# Mutating a minibinder against a DUF4240 protein

A tryptophan on a loop, with an aspartate beside it, marks this site on the target, a DUF4240 domain-containing protein from unclassified Pseudofrankia. Every structure and binding effect described here comes from computation, and none from measurement.

Target sequence: MDEESWEAWVRRYGLRPAATDLGEVRDMVRAETALGWDADVELMRVGCVQLFNAGALADVLTVWGAKGANFDAHCSIDIQLLCGAGLDEVKTHLWAARAYSEEATKALEYLLECEAAGDFEDFTVERWSRAMADYYETS

Starting binder sequence: MSIEKKRVARTIDFMLAAVGEIEGVDPELLQELEDELIELKAEVPSLSEKELFRRFAKLRKTHNKYVREGYEAAQAAAAAAA

Here is the predicted structure of the unmutated complex.
């Protein structure tokens, strides 16, 4: 009956928002992250998918922060969603950021553990972007 | 099996491991959640993605509620001991 917040968000912005709308996406993801246990995880996840599709390295830690908001967020926001710019590109970015960001250090450590576990075996940005589009169009 | 179904199955395994570490929540409720997660995992290959994701979302919300309750109980216990 009533539309979920994430459904309205997708209808308004699509999964690939215009560049001029990405500020609103970042603001929404950060606002939900700050709510911690009270976060709307489905809405936050959609925002992370939108940032993944945009592929900006500057958004990597925003997605990481959202993944850490609560346990449901950790389970729902997959590590691959940090990697819209590409796996190697994100690893290089986080490595460089280690000098001044404890958050980047922790994100890199977790990313490398997941990679070692095989989580990126079939990963490409295109394959994951398509999988996310299929998820939201089928759901 | 689709990439999304594989991720759900792996996430359920992670959630099941976490259930065993929750304290301060009624053990019967934790057992019921654990049983439901096991049942859903077994059904992953046969369910439509729409039905799977709907049922998974409900179990994720329940799981998160119990994890939060356990965390809050631990905080309360720590405060009382201080």
């Amino acid at each position: 009956m009533d539309e979920e917040s994430w459904e309205a968000w997708v209808r308004r912005y699509g999964l690939r928002p215009a560049a001029t709308d990405l500020g609103e996406v970042r603001d929404m993801v950060r606002a939900e992250t700050a709510l911690g246990w009270d976060a709307d995880v489905e809405l936050m996840r959609v925002g992370c998918v939108q940032l993944f599709n945009a592929g900006a390295l500057a958004d990597v830690l925003t997605v990481w922060g959202a993944k850490g908001a609560n346990f449901d967020a950790h389970c729902s926001i997959d590590i691959q969603l940090l990697c819209g710019a590409g796996l190697d590109e994100v690893k290089t970015h986080l490595w460089a950021a280690r000098a001044y960001s404890e958050e980047a250090t922790k994100a890199l450590e977790y990313l490398l553990e997941c990679e070692a576990a095989g989580d990126f075996e079939d990963f490409t940005v295109e394959r994951w972007s398509r999988a996310m589009a299929d998820y939201y169009e089928t759901s | 099996m689709s990439i999304e179904k594989k991720r759900v199955a792996r996430t359920i395994d992670f959630m099941l491991a976490a259930v065993g570490e929750i304290e301060g929540v009624d053990p019967e409720l934790l057992q019921e959640l654990e049983d439901e997660l096991i049942e859903l995992k077994a059904e992953v290959p046969s369910l439509s993605e729409k039905e799977l994701f709907r049922r998974f979302a409900k179990l994720r919300k329940t799981h998160n509620k119990y994890v939060r309750e356990g965390y809050e109980a631990a905080q309360a216990a720590a405060a009382a001991a201080a």

The 82-residue binder meets the target with helices 1 and 3. Each design mutates the template, meaning the best sequence so far, and is compared with it.

1. Does p.Ala57Gly/p.Arg60Gln help or harm binding? It harms predicted binding severely and is dropped. In helix 3, binder Ala57 has no steady contact, whereas Arg60 forms salt bridges with target Glu42 and Asp72 and a hydrogen bond to Ser76. The mutant cannot be placed reliably on the target. Glutamine lacks the charge for that acidic patch, although glycine may also loosen the helix.

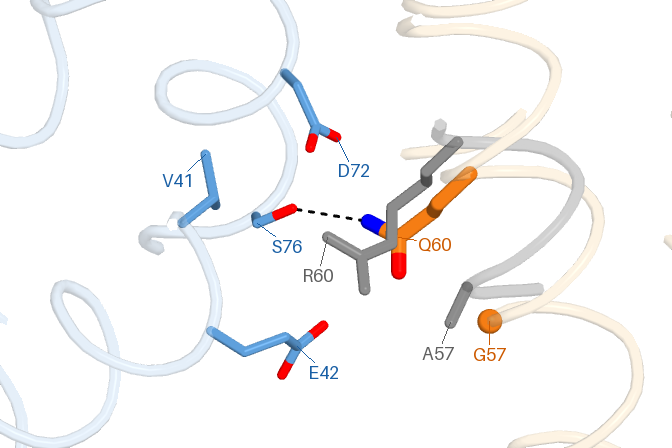
Binder p.Ala57Gly/p.Arg60Gln, with old side chains gray, new ones orange, and target Val41, Glu42, Asp72 and Ser76 blue. These views use one predicted model apiece and draw its polar contacts as dashes; a bond that most other predictions lack is treated as absent in the text.

2. Would p.Phe14Tyr/p.Val67Ala be an upgrade? Yes, a large predicted upgrade, and it becomes the template. Binder position 14, in helix 1, still lies against target Phe71, His74 and Cys75, and position 67, in helix 3, against target Trp37 and Phe71. Binder Arg60 now touches target Cys75, and binder Lys61 pairs with target Asp72. The helices may seat better, but neither mutation can be credited alone.

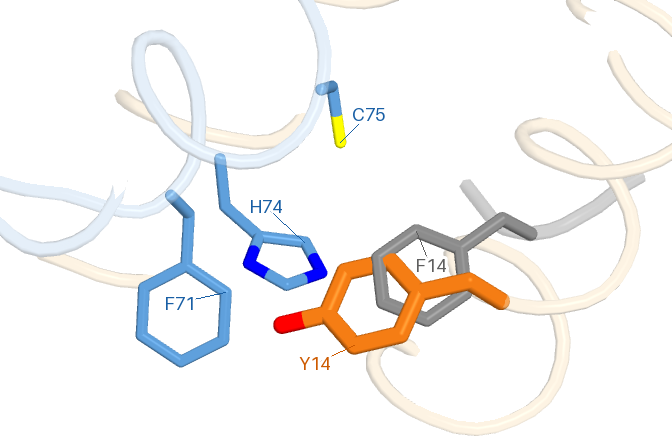
Binder p.Phe14Tyr with target Phe71, His74 and Cys75.

3. What consequence does p.Glu4Ala/p.Arg60Met have? Predicted binding becomes much weaker, so the template stays. Binder Glu4, in helix 1, only grazes target Ala131 and Met132, while binder Arg60 holds the acidic patch. No dependable bound arrangement emerges for the mutant. Methionine is long but uncharged, making the lost salt bridges the likelier cause.

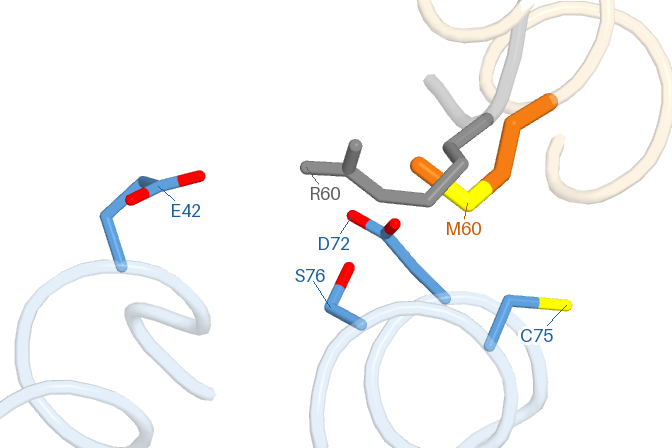
Binder p.Arg60Met with target Glu42, Asp72, Cys75 and Ser76.

4. How would p.Phe53Tyr/p.Tyr71Glu change engagement with the target? It weakens modelled engagement and is set aside. In helix 3, binder position 53 keeps touching target Tyr135, and binder position 71 stays on target Trp37, adding a hydrogen bond. Binder Met15 gains target Phe71, while binder Lys61 stops packing against target Asp72. Glutamate may cover tryptophan less well than a ring does, though either mutation could be responsible.

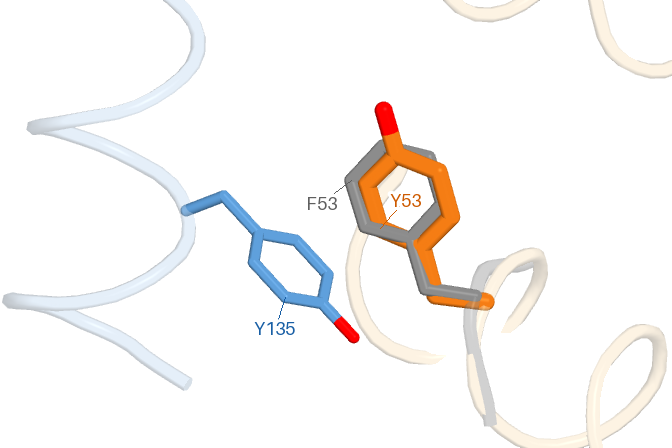
Binder p.Phe53Tyr with target Tyr135.

5. Does p.Ile3Phe/p.Asn64Lys bind more tightly than the template? No, far less tightly by prediction, and it is discarded. In helix 1, binder Phe3 keeps target Trp128 and adds Ala131. In helix 3, binder Asn64 nestles against target Trp37, Asn70 and Asp72 and hydrogen-bonds to the backbone of Phe71 and Asp72, whereas lysine merely touches Asp72. Losing the amide's fit probably outweighs the hydrogen bonds gained elsewhere, though the mutations are not separated.

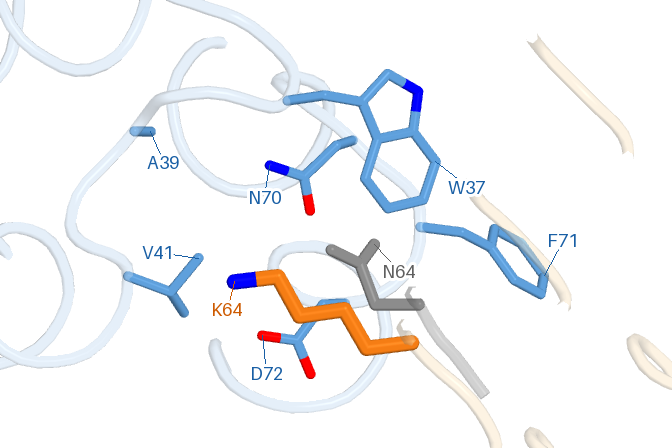
Binder p.Asn64Lys with target Trp37, Asn70, Phe71 and Asp72.

6. Is p.Ala67Phe a help or a hindrance? Neither, really, in the prediction, so alanine stays. Both side chains at binder position 67 contact target Trp37 and Phe71. The ring finds no new partner, suggesting that extra bulk is tolerated here but unnecessary.

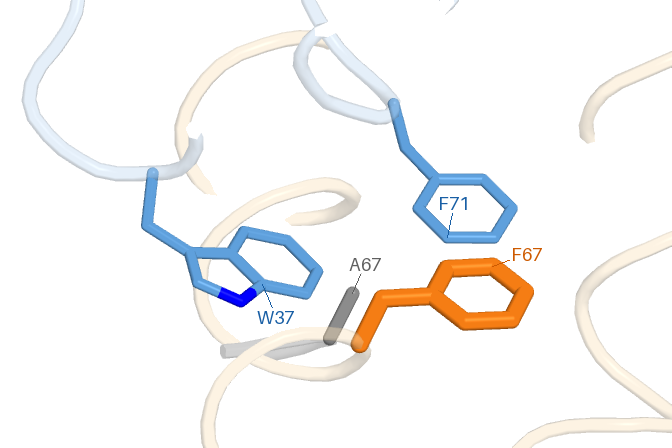
Binder p.Ala67Phe with target Trp37 and Phe71.

7. Suppose p.Arg10Lys/p.Arg60Val is swapped in: is that an upgrade? No, it is a steep computed downgrade and is not kept. Binder Arg10, in helix 1, pairs with target Asp119, and binder Arg60 with target Glu42 and Asp72. The mutant has no trustworthy placement. Lysine preserves charge while valine gives up both charge and reach, so suspicion falls mainly on position 60.

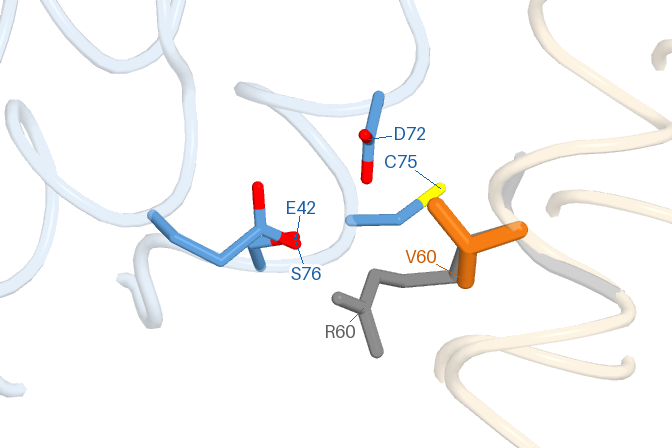
Binder p.Arg60Val, laid onto the template's pose, with target Glu42, Asp72, Cys75 and Ser76.

8. What does p.Arg7Gln do to binding? Predicted binding becomes stronger, and this is the new template. Binder Arg7, in helix 1, rests on target Asp78 and Trp128, forming a salt bridge with the aspartate. Glutamine keeps the packing and trades the bridge for a hydrogen bond to target Gln80, while binder Glu4 settles against target Met132. A shorter, neutral amide apparently fits this spot better.

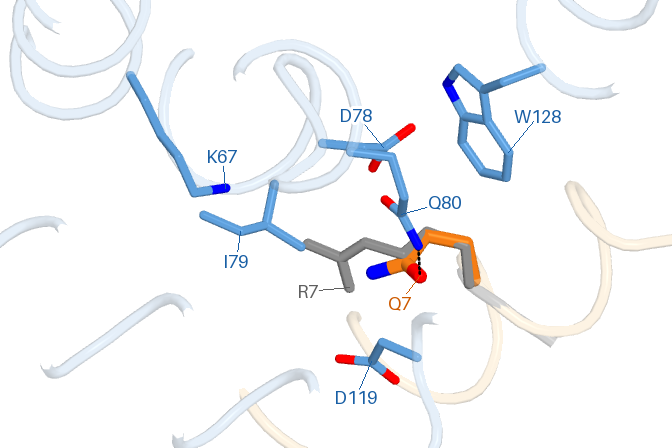
Binder p.Arg7Gln with target Asp78, Gln80 and Trp128.

9. How does p.Arg60Asn alter engagement? It greatly weakens predicted engagement, so arginine remains. Binder Arg60 bridges target Glu42 and Asp72 and lies along Cys75 and Ser76; with asparagine, no convincing complex is found. This design isolates position 60. Together with the glutamine, methionine and valine designs, it suggests that the patch needs a long, positively charged side chain.

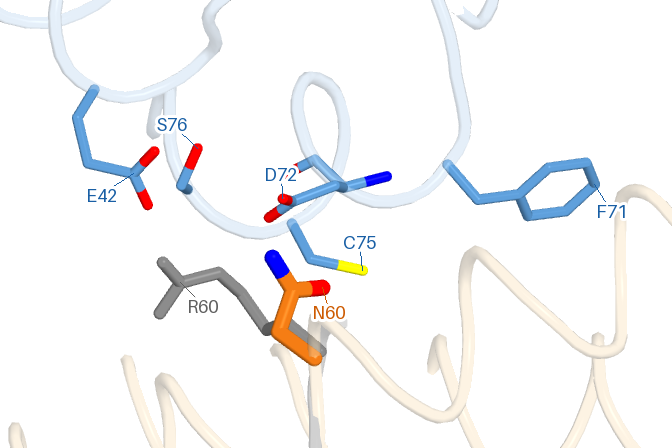
Binder p.Arg60Asn, laid onto the template's pose, with target Glu42, Asp72, Cys75 and Ser76.

10. Does p.Thr11Glu/p.Tyr14Lys hold the target more tightly? No, much less tightly in the model, and the template stands. In helix 1, binder Thr11 touches target Cys75, and binder Tyr14 covers target Phe71, His74 and Cys75. The new glutamate only brushes target His74 and Cys75, and the lysine scarcely reaches target Tyr110. Charged side chains seem ill suited to this largely uncharged surface, though their separate costs are unknown.

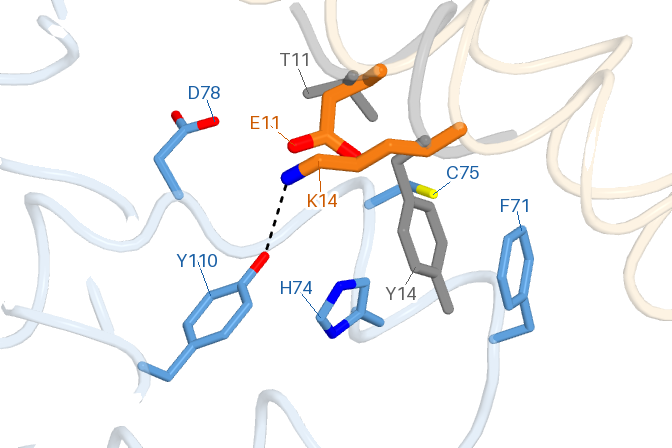
Binder p.Thr11Glu/p.Tyr14Lys with target Phe71, His74, Cys75 and Tyr110.

11. Does p.Tyr71Pro help binding or hurt it? It hurts predicted binding badly and is dropped. Binder Tyr71 leans on target Trp37, whereas proline makes no lasting contact. Binder Arg60 also loses its bridge to target Glu42, and binder Asn64 its contact with target Asn70. Proline probably distorts helix 3 besides removing the aromatic surface.

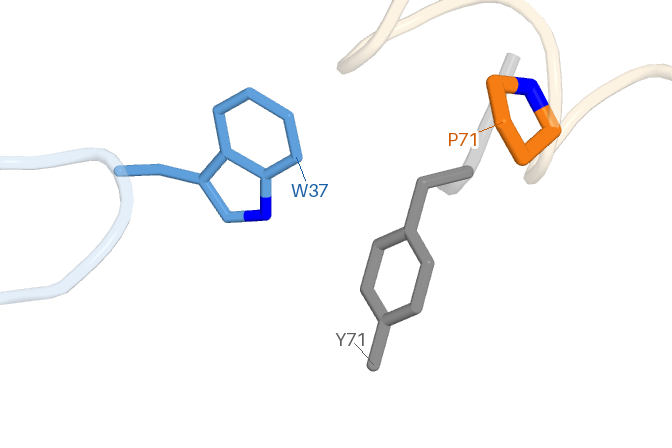
Binder p.Tyr71Pro with target Trp37.

12. Would swapping in p.His63Gly be an upgrade? Yes, a predicted upgrade, and it becomes the template. Binder His63, in helix 3, presses on target Phe71, which glycine hardly reaches. Binder Met15 and Asn64 now pack against that ring, while binder Tyr14 leaves it and Asn64 leaves target Asn70. Removing the side chain may let its neighbours fit more closely, despite glycine's usual cost to a helix.

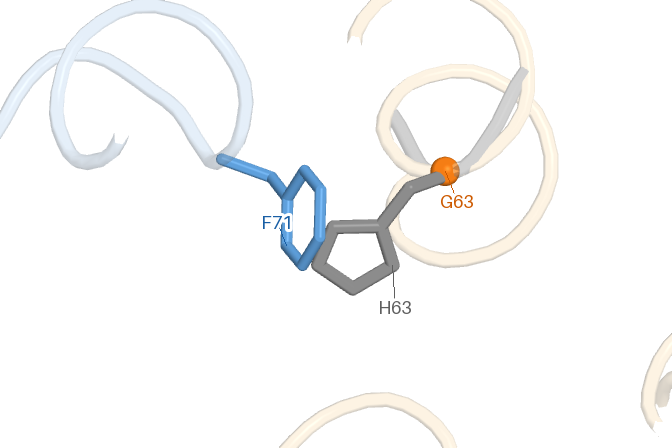
Binder p.His63Gly with target Phe71.

13. What effect does p.Ile3Tyr have? Essentially none on predicted binding, so isoleucine stays. Binder Ile3 contacts target Arg127, Trp128 and Ala131. Tyrosine exchanges Ala131 for target Asp122 and hydrogen-bonds to Arg127. However, binder Lys6 loses its salt bridge to target Asp122, and binder Gln7 leaves target Trp128, so gains and losses may cancel.

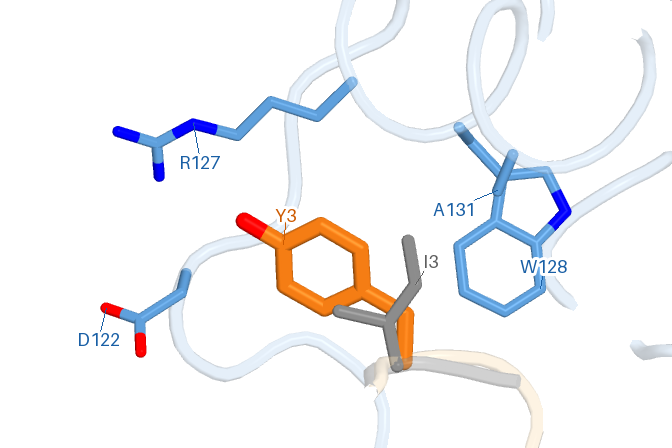
Binder p.Ile3Tyr with target Asp122, Arg127, Trp128 and Ala131.

14. How would p.Arg10Tyr/p.Arg68Leu affect engagement? It sharply weakens computed engagement and is discarded. Binder Arg10 pairs with target Asp119, while binder Arg68, in helix 3, lies on target Trp37 and pairs with Asp38. The mutant's position on the target is uncertain. Both mutations remove a positive partner for a loop aspartate, a plausible cause, but their shares cannot be told apart.

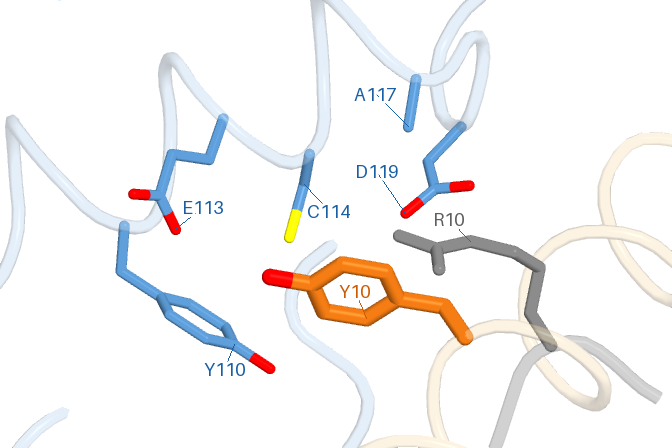
Binder p.Arg10Tyr with target Tyr110, Cys114, Ala117 and Asp119.

15. Does p.Glu4Arg bind more tightly than the template? No, about as tightly by prediction, and it is not adopted. Binder Glu4 touches target Ala131 and Met132, while arginine reaches target Ala131, Asp134 and Tyr135. Binder Arg60 loses its bridge to target Glu42. Tolerance of a reversal suggests that charge matters little at position 4.

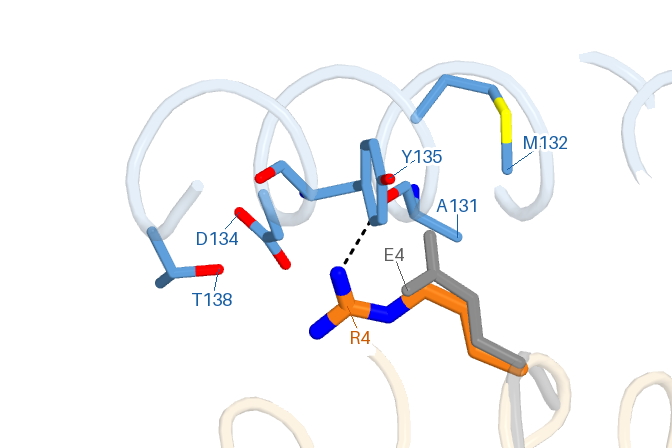
Binder p.Glu4Arg with target Ala131, Met132, Asp134 and Tyr135.

16. Is p.Glu4Asn helpful or harmful? Neither, as modelled, so glutamate stays. Asparagine gives up target Met132 but keeps Ala131 and hydrogen-bonds to its backbone. Binder Phe53 gains target Thr138, while binder Arg60 stops packing against target Ser76. Position 4 again appears permissive.

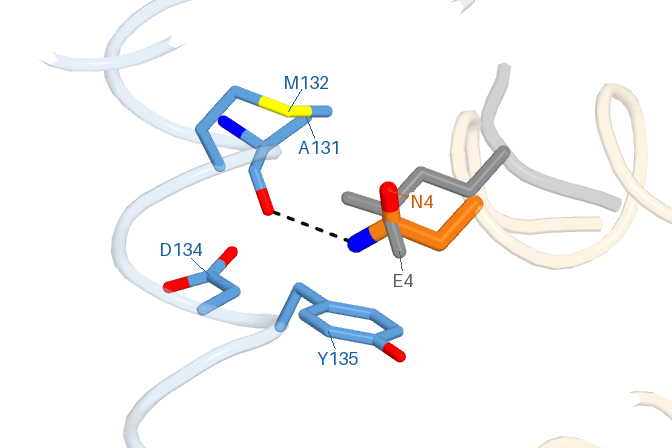
Binder p.Glu4Asn with target Ala131, Met132, Asp134 and Tyr135.

17. Suppose the binder takes p.Ile3Leu/p.Tyr71Met: is that an upgrade? No, the prediction is more of a wash, and the template stands. Binder Leu3 keeps target Trp128 but loses Arg127 and Ala131, and binder Met71 takes over tyrosine's contact with target Trp37. Nonpolar cover for these tryptophans may be enough.

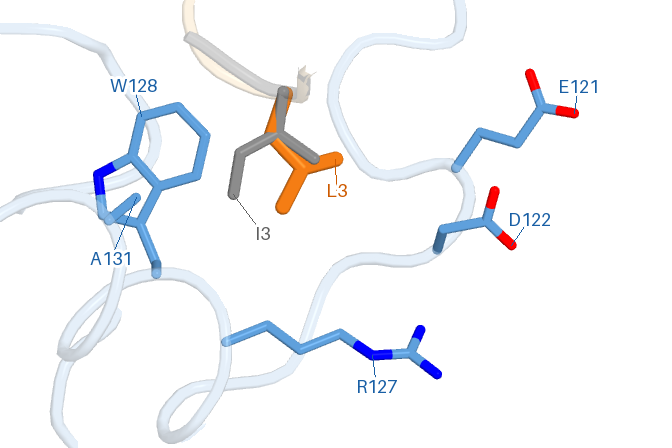
Binder p.Ile3Leu with target Arg127, Trp128 and Ala131.

18. What consequence does p.Arg68Lys have? Predicted binding is practically unchanged, and arginine is retained. Lysine at binder position 68 reproduces both the contact with target Trp37 and the salt bridge to Asp38. Either long, positive side chain seems to serve.

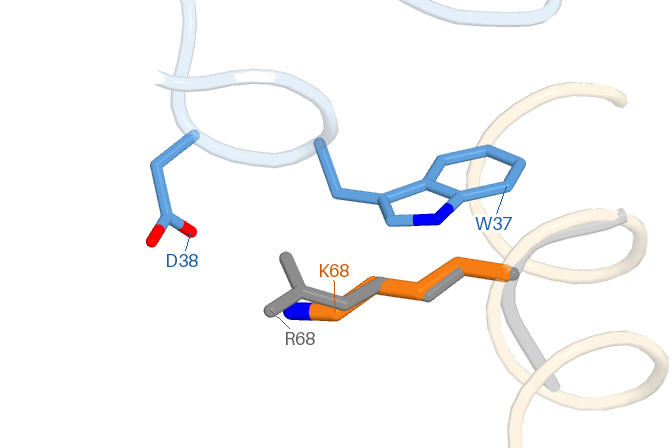
Binder p.Arg68Lys with target Trp37 and Asp38.

The best overall is design 12, carrying p.Arg7Gln/p.Phe14Tyr/p.His63Gly/p.Val67Ala. It is predicted to bind far better than the starting binder, and its interface is modelled with confidence.

Final binder sequence: MSIEKKQVARTIDYMLAAVGEIEGVDPELLQELEDELIELKAEVPSLSEKELFRRFAKLRKTGNKYAREGYEAAQAAAAAAA

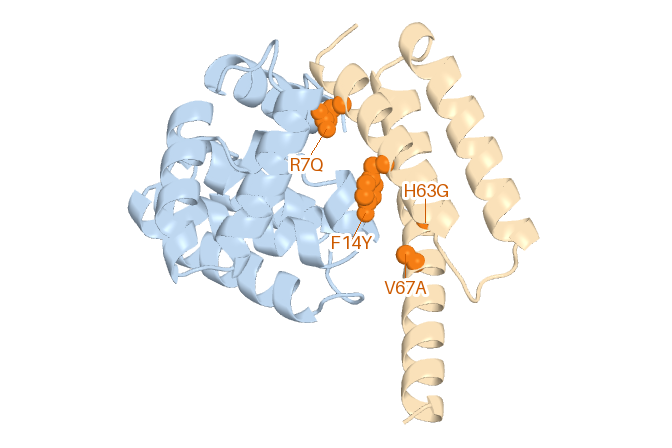
The final complex, with the target pale blue, the binder pale orange, and side chains that differ from the start as orange spheres.

On binder helix 3, the predictions favor arginine at 60, backed by Lys61, facing target Glu42 and Asp72. They also favor glycine over histidine at 63 and, less certainly, asparagine at 64 for bonding to the target backbone. Around target Trp37, they accept binder alanine or phenylalanine at 67, arginine or lysine at 68, and tyrosine or methionine at 71.

On binder helix 1, they favor glutamine at 7 beside target Gln80. Paired mutations also point to a positive residue at 10 for target Asp119, and to threonine at 11 and an aromatic ring at 14 against target Cys75. Binder positions 3 and 4 allow variety. The changes to avoid, by prediction, are a neutral residue at 60, proline at 71, charges at 11 and 14 together, and removing the positive charges at both 10 and 68.